# Nanobody substitutions against FapD

The target is the peptidase C39 domain of FapD, a probable functional amyloid protease from Pseudomonas fluorescens.

Target sequence: QKTDFSCGAAALATILRQAYWLDVDEEHVIKGMLVNADQDLVRTQGFSMLDMKRYLESIGMRARGYKIGPDTLLTVKIPVVVLVEIRGYKHFVVMQRAEKDWVYIGDPVLGNKRLSRDDFLAGWNGIVFAV

Starting nanobody, numbered sequentially along the chain: QVQLVESGGALVQPGGSLRLSCAASGFTFSIFIMRWYRQAPGKEREWVAGIRAGNGSTKYEDSVKGRFTISRDDARNTVYLQMNSLKPEDTAVYYCAKPEYFGGRIEGFYWGQGTQVTVSS

Backbone model:
């Protein structure tokens, strides 16, 4: 089973490097998130959004999770981290933008791609994580 | 909590040199870009120089290129501005700045108290 262990860290590192030019990679993020994490839980279930928020705050950044509806999704104008079920597995991905028919994502495993709006919504818990 | 403390400002004659320092704390200094700004009397605060983390690439406002050098010491959490060939128009309060990031952009800056540089004969 691919775990969320590294995909959350990879998604976060992508935003930090591309949007903010921070000198971090996935390894830096993983190590930083492990400082306050329950390591047994991370090993079995991967990092949570709370782990990501704690890490960001520890390095001097802000983070917020928002529960939003499908219509509000079209108004998101910034890259966010979302948790999406793809092929029966939950993955943290960067949502780059949402359009009426398509949602564009950067998946740490699968690369840049788009999902139909219906497929995205079926696998999404309604939370966007802004950094 | 983010703190930035500038030092090294002084009165100096035209053509002279100064080195400014900015001590940083309350964040992971080594991963962030850092910038210097200045504000002359009666004018808006203007960007002077910036330095990236990692490879240390630098950028400068056109009027200071070739005269000012920004550098950083990640072990000491300090950013520097070496100012050479100083001119009266360089007279200003100098501030170091750390960007405040959110929503895919810089929303503002954390500032220090500033250090006064006066270039006068």
């Amino acid at each position: 089973q691919k775990t969320d262990f590294s995909c959350g860290a990879a998604a976060l590192a992508t935003i930090l490097r591309q949007a903010y030019w921070l000198d971090v990679d996935e390894e830096h993020v993983i190590k930083g998130m492990l400082v306050n994490a329950d390591q047994d839980l991370v090993r079995t279930q991967g990092f949570s959004m709370l782990d990501m928020k704690r890490y960001l705050e520890s390095i001097g950044m802000r983070a917020r999770g928002y529960k939003i509806g499908p219509d509000t999704l079209l108004t998101v104008k910034i890259p966010v981290v979302v948790l999406v079920e793809i092929r029966g597995y939950k993955h943290f991905v960067v949502m780059q933008r949402a359009e009426k028919d398509w949602v564009y994502i950067g998946d740490p495993v699968l690369g840049n791609k788009r999902l139909s709006r219906d497929d995205f919504l079926a696998g999404w818990n309604g939370i966007v994580f802004a950094v | 909590q983010v703190q930035l403390v500038e030092s090294g400002g002084a009165l100096v004659q035209p053509g002279g040199s100064l080195r400014l320092s900015c001590a940083a704390s309350g964040f992971t200094f080594s991963i962030f870009i850092m910038r210097w700004y200045r504000q002359a009397p009666g004018k808006e605060r203007e960007w002077v120089a910036g330095i990236r983390a990692g490879n240390g690439s630098t950028k400068y406002e056109d009027s200071v290129k070739g005269r000012f050098t920004i550098s950083r010491d990640d072990a000491r959490n300090t950013v520097y501005l070496q100012m050479n060939s100083l001119k009266p128009e360089d007279t200003a309060v100098y501030y170091c700045a750390k960007p405040e990031y959110f929503g895919g952009r810089i929303e503002g800056f954390y500032w220090g108290q500033g250090t006064q540089v006066t270039v006068s004969s």

All structures and effects here are computed rather than measured, with each outcome drawn from a comparison of predicted interfaces.

## CDR1 and the middle of CDR3

Candidate 1 changes the binder's isoleucine 31 to tyrosine and tyrosine 101 to tryptophan. Ile31 touches target Asp23, Val24 and Ile59, with a backbone hydrogen bond to Asp23, while Tyr101 rests against target Tyr20 and Met61. Is this pair a help, a hindrance or neither for predicted binding?

Result: A hindrance. Both new rings reach target Leu22, but position 31 loses Asp23, and binder Glu107 loses its salt bridge to target Arg62. The added bulk may shift the loops, though neither substitution is isolated.

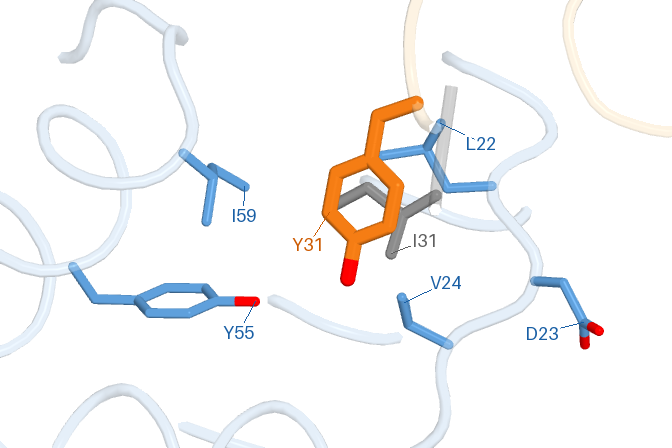
Isoleucine 31 to tyrosine, with the old side chain gray, the new one orange, and target Leu22, Asp23, Val24 and Ile59 blue. Each close-up shows one of several predicted models, with close polar atoms joined by dashes; some don't hold up in repeat predictions, and the text doesn't count them.

Candidate 2 changes isoleucine 33 to proline and tyrosine 101 to valine. Ile33 only grazes target Trp21; Tyr101 contacts target Tyr20 and Met61. Is the pair expected to strengthen binding?

Result: Yes, and it becomes the parent sequence for further substitutions. Pro33 brushes target Tyr20, Trp21 and Leu22, and Val101 keeps the tyrosine's partners. Proline may stiffen CDR1, but the contacts do not explain the gain.

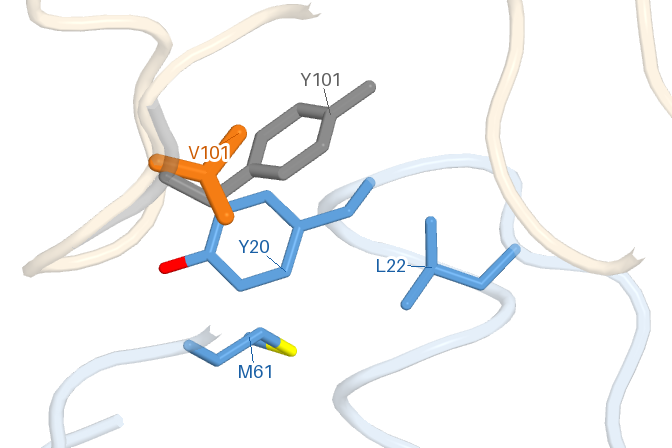
Tyrosine 101 to valine, beside target Tyr20, Leu22 and Met61.

Candidate 3 changes isoleucine 31 to arginine and valine 101 to isoleucine. Ile31 lies against target Asp23, Val24 and Ile59, and Val101 against target Tyr20 and Met61. Does this leave predicted binding unchanged?

Result: No, it falls sharply, and the nanobody cannot be placed reliably. A charge beside nonpolar target residues seems a likelier cause than the modest enlargement at 101.

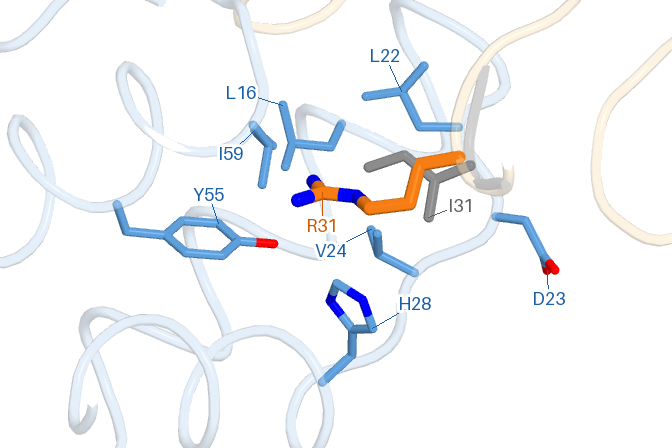
Isoleucine 31 to arginine, laid onto the parent's pose near target Asp23, Val24 and Ile59.

Candidate 4 changes glutamate 100 to aspartate and valine 101 to tyrosine. Glu100 forms a salt bridge with target Arg62, and Val101 touches target Tyr20 and Met61. Does this reduce predicted affinity?

Result: No, it raises it, and both substitutions enter the parent sequence. Asp100 keeps the bridge, though binder Glu107 loses its own. Tyr101 adds target Leu22, and binder Phe32 regains target Ile59. Broader nonpolar contact or the shorter acid could be responsible.

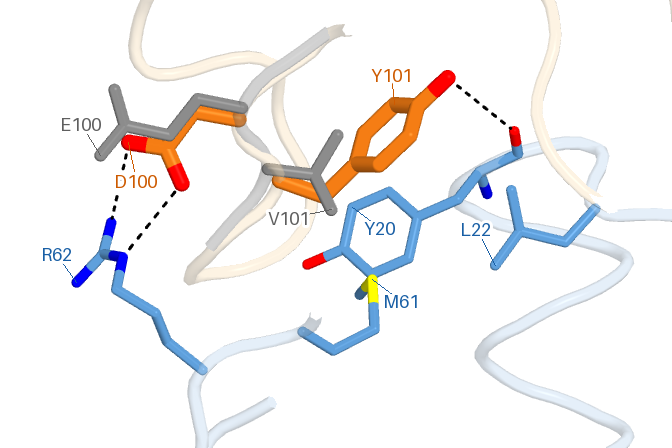
Valine 101 to tyrosine and glutamate 100 to aspartate, with target Tyr20, Leu22, Met61 and Arg62.

Candidate 5 changes only isoleucine 31 to arginine, at the contact with target Asp23, Val24 and Ile59. Is this variant predicted to be a stronger binder?

Result: No, a far weaker one, with no dependable binding geometry. Arginine alone is enough to do the damage, probably because its long, charged side chain suits this largely nonpolar patch poorly.

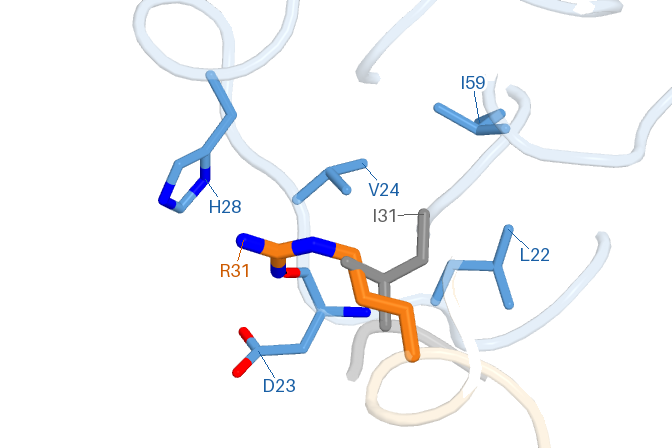
Isoleucine 31 to arginine, among target Leu22, Asp23, Val24, His28 and Ile59.

## The CDR3 tip and the edge of CDR1

Candidate 6 changes phenylalanine 102 to isoleucine. The ring sits against target Arg62, Ala63, Ala130 and Val131, and its backbone hydrogen bonds to target Tyr20. What is the verdict for predicted binding: help, hindrance or neither?

Result: A large hindrance. The complex becomes uncertain, suggesting that a short, branched side chain cannot cover the surface that the flat ring spans.

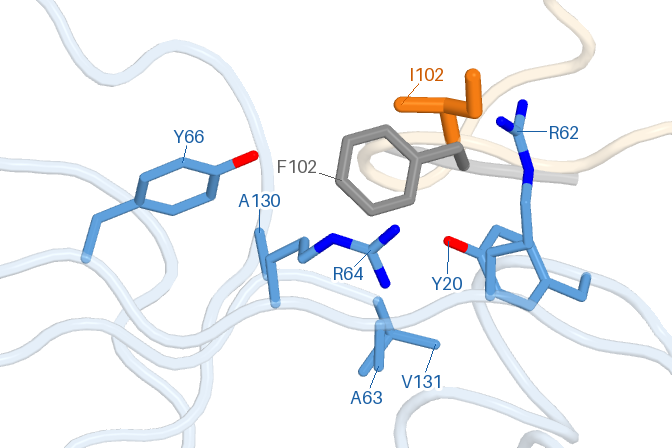
Phenylalanine 102 to isoleucine, facing target Arg62, Ala63, Ala130 and Val131.

Candidate 7 changes threonine 28 to methionine. Thr28 touches target Ile59 and shares a backbone hydrogen bond with it. Is this likely to strengthen modelled binding?

Result: Yes, and Met28 joins the parent sequence. It keeps both interactions and also reaches target His28, so its flexible length probably adds useful packing against these helical residues. Meanwhile binder Ile31 trades target Asp23 and Ile59 for Leu22.

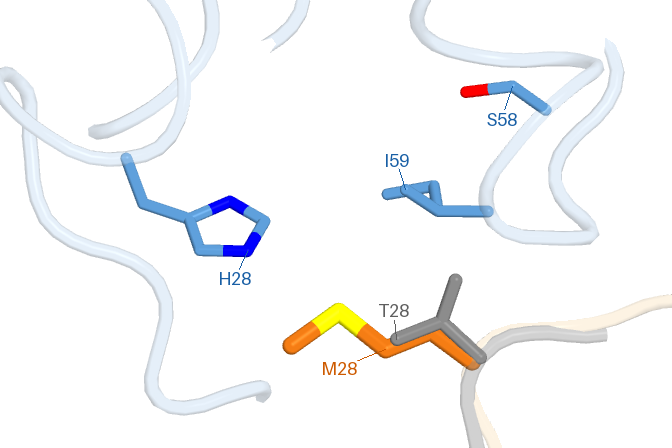
Threonine 28 to methionine, next to target His28, Ser58 and Ile59.

Candidate 8 changes glycine 104 to methionine. The glycine's backbone hydrogen bonds to target Tyr20. Is computed binding left unchanged?

Result: No, it drops steeply, and no convincing complex emerges. A side chain here may crowd the target or prevent a bend that glycine allows.

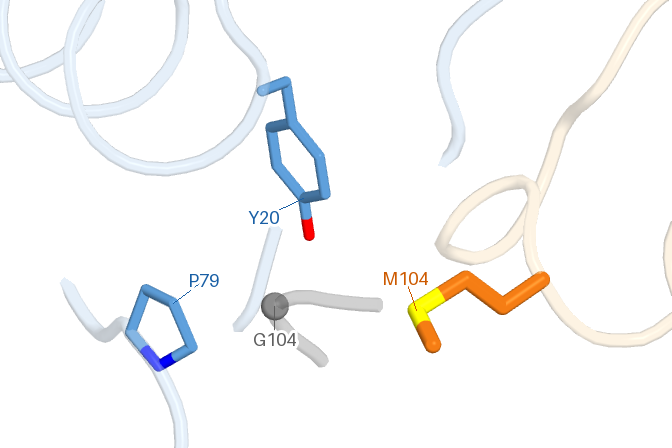
Glycine 104 to methionine, laid onto the parent's pose beside target Tyr20 and Pro79.

Candidate 9 changes phenylalanine 102 to isoleucine and glycine 108 to arginine. Phe102 covers target Arg62, Ala63, Ala130 and Val131, whereas Gly108 has no lasting partner. Does the pair lower predicted affinity?

Result: Yes, greatly, leaving the binder's position unresolved. Isoleucine 102 is already harmful alone, so losing the ring could account for this; the arginine's own effect is unknown.

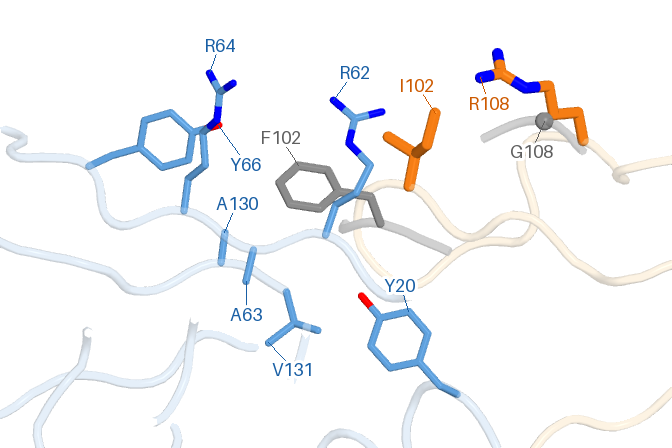
Phenylalanine 102 to isoleucine and glycine 108 to arginine, with target Arg62, Ala63, Ala130 and Val131.

Candidate 10 changes phenylalanine 32 to methionine and glycine 104 to tyrosine. Phe32 nestles against target Leu22, Ile59, Gly60 and Met61, and Gly104 bonds to target Tyr20. Is this variant a stronger binder in the prediction?

Result: No, it is much weaker and has no reliable placement. Replacing Gly104 again looks costly, and removing the ring at 32 may add to the loss.

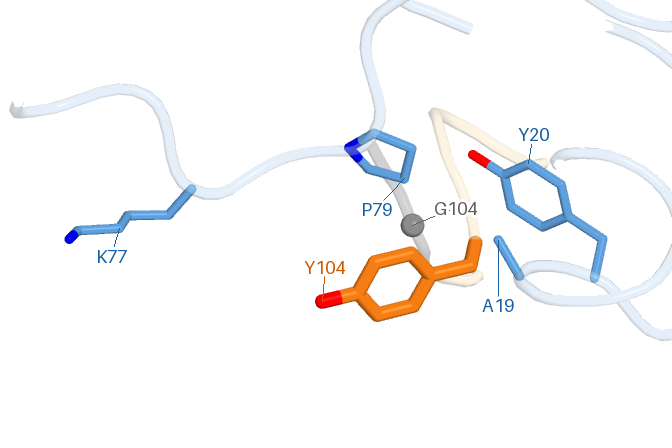
Glycine 104 to tyrosine, laid onto the parent's pose near target Ala19, Tyr20, Lys77 and Pro79.

Candidate 11 changes methionine 28 to tyrosine and glycine 103 to tyrosine. Met28 contacts target His28 and Ile59, while the Gly103 backbone hydrogen bonds to target Tyr20 and Val131. Would you call this a help, a hindrance or neither for modelled binding?

Result: A severe hindrance, with no trustworthy arrangement of the chains. The close backbone approach at 103 probably leaves no room for a ring, although Tyr28 may contribute.

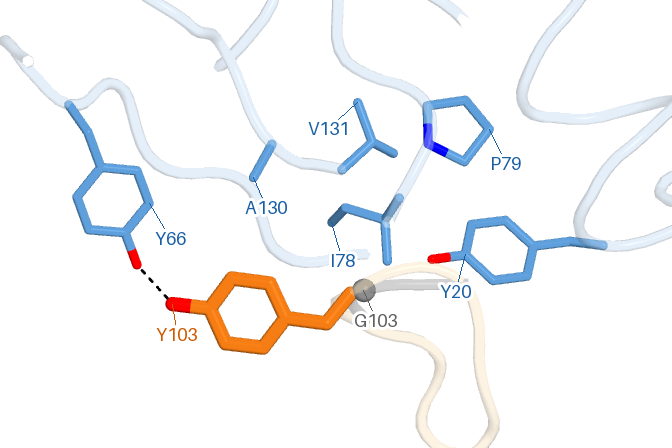
Glycine 103 to tyrosine, among target Tyr20, Ile78, Pro79 and Val131.

## CDR2 and neighbouring CDR1

Candidate 12 changes asparagine 55 to glycine, at a CDR2 position without persistent target contact. Is this expected to strengthen binding?

Result: No, it is predicted to be about neutral, and the parent sequence keeps Asn55. Glycine also finds no regular partner, which likely explains the indifference.

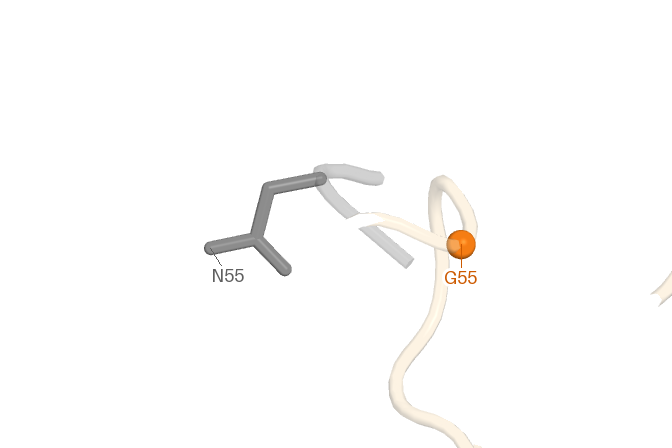
Asparagine 55 to glycine, with the old binder laid onto the new pose and no target residue near enough to draw.

Candidate 13 changes isoleucine 31 to tryptophan. Ile31 now touches target Leu22 and Val24. Does predicted binding stay the same?

Result: No, it goes down. Trp31 contacts target Asp23, Val24, His28 and Ile59 and hydrogen bonds to the Asp23 backbone. These contacts do not explain the decline, though accommodating so large a ring may strain the fit.

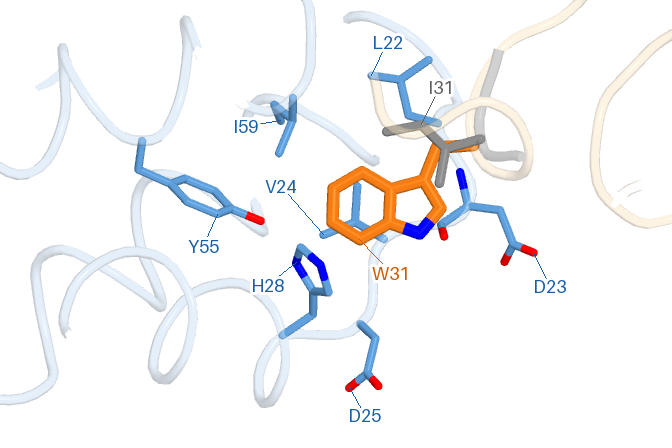
Isoleucine 31 to tryptophan, beside target Leu22, Asp23, Val24, His28 and Ile59.

## The charges and glycines of CDR3

Candidate 14 changes aspartate 100 to tyrosine and phenylalanine 102 to methionine. Asp100 pairs with target Arg62, and Phe102 lies on target Arg62, Ala63, Ala130 and Val131. Does this reduce computed affinity?

Result: Yes, by a wide margin, and the docking becomes uncertain. Target Arg62 loses both a countercharge and a neighbouring ring at 102; either loss could matter.

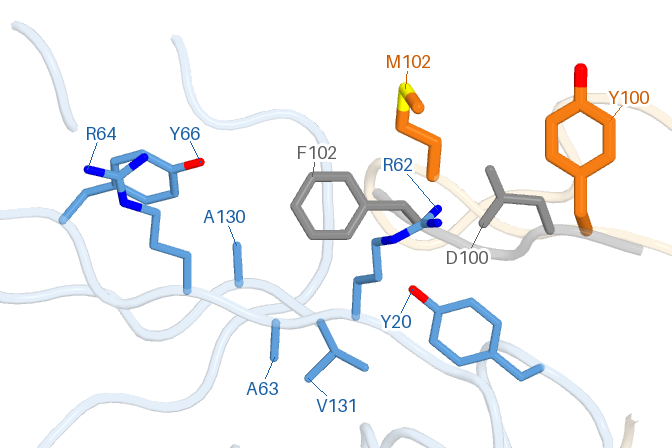
Phenylalanine 102 to methionine and aspartate 100 to tyrosine, with target Arg62, Ala63, Ala130 and Val131.

Candidate 15 changes glycine 103 to serine and glycine 104 to glutamine. Both backbones bond to target Tyr20, and Gly103 also bonds to target Val131. Is this variant modelled as a stronger binder?

Result: No, as a far weaker one, without a well-defined complex. Even polar replacements fare badly together, supporting the inference that this turn needs glycine's small size or flexibility.

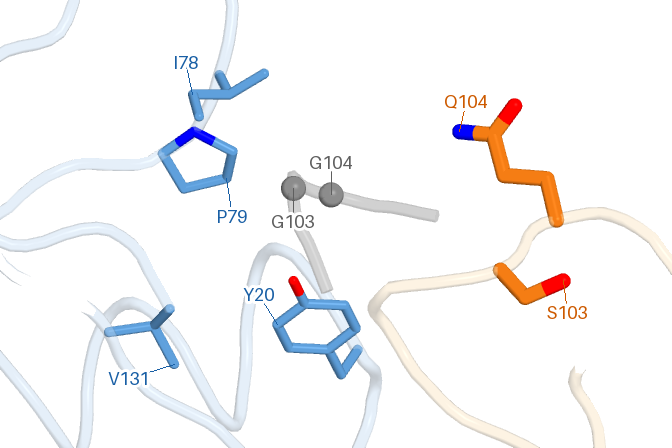
Glycine 103 to serine and glycine 104 to glutamine, laid onto the parent's pose by target Tyr20, Ile78, Pro79 and Val131.

Candidate 16 changes lysine 98 to leucine and arginine 105 to methionine. Lys98 touches target Gly60 and hydrogen bonds to its backbone; Arg105 just skims target Tyr20. Is the predicted effect on binding a help, a hindrance or neither?

Result: A major hindrance. Leu98 loses target Gly60, while Met105 still skims target Tyr20. Binder Met28, Phe32 and Tyr101 also lose some packing, although Ile31 recovers earlier contacts. The missing lysine hydrogen bond is a plausible cause, but it is not isolated.

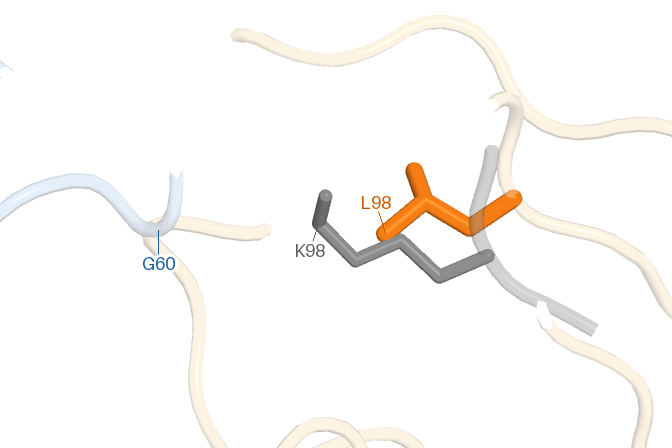
Lysine 98 to leucine, beside target Gly60.

## The whole interface

The best design is candidate 7, predicted to bind far better than the start. It carries threonine 28 to methionine, isoleucine 33 to proline and glutamate 100 to aspartate.

Final sequence: QVQLVESGGALVQPGGSLRLSCAASGFMFSIFPMRWYRQAPGKEREWVAGIRAGNGSTKYEDSVKGRFTISRDDARNTVYLQMNSLKPEDTAVYYCAKPDYFGGRIEGFYWGQGTQVTVSS

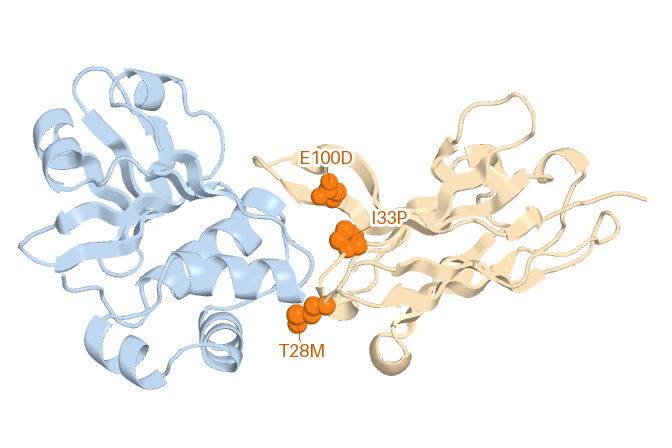
The final complex, with the target pale blue, the binder pale orange and side chains that differ from the start as orange spheres.

In CDR1, the predictions favor nonpolar side chains of fitting size: flexible Met28 against target His28 and Ile59, compact Ile31 against target Leu22 and Val24, and Phe32 beside target Ile59 and Met61. Pro33 accompanies a gain, though its own share is unknown.

In CDR3, they favor Lys98 bonding to target Gly60, an acid at 100 facing target Arg62, and Phe102 over target Ala63, Ala130 and Val131. Position 101 packs against target Tyr20 and Met61, with tyrosine in the best design and valine also tolerated. Glycines 103 and 104 let the backbone bond to target Tyr20 and Val131.

The predictions argue against arginine or large rings at binder position 31, replacing the ring at 102, and adding side chains to the glycine pair. Removing the charges at 98 or 100 also looks risky, although that evidence comes only from paired substitutions.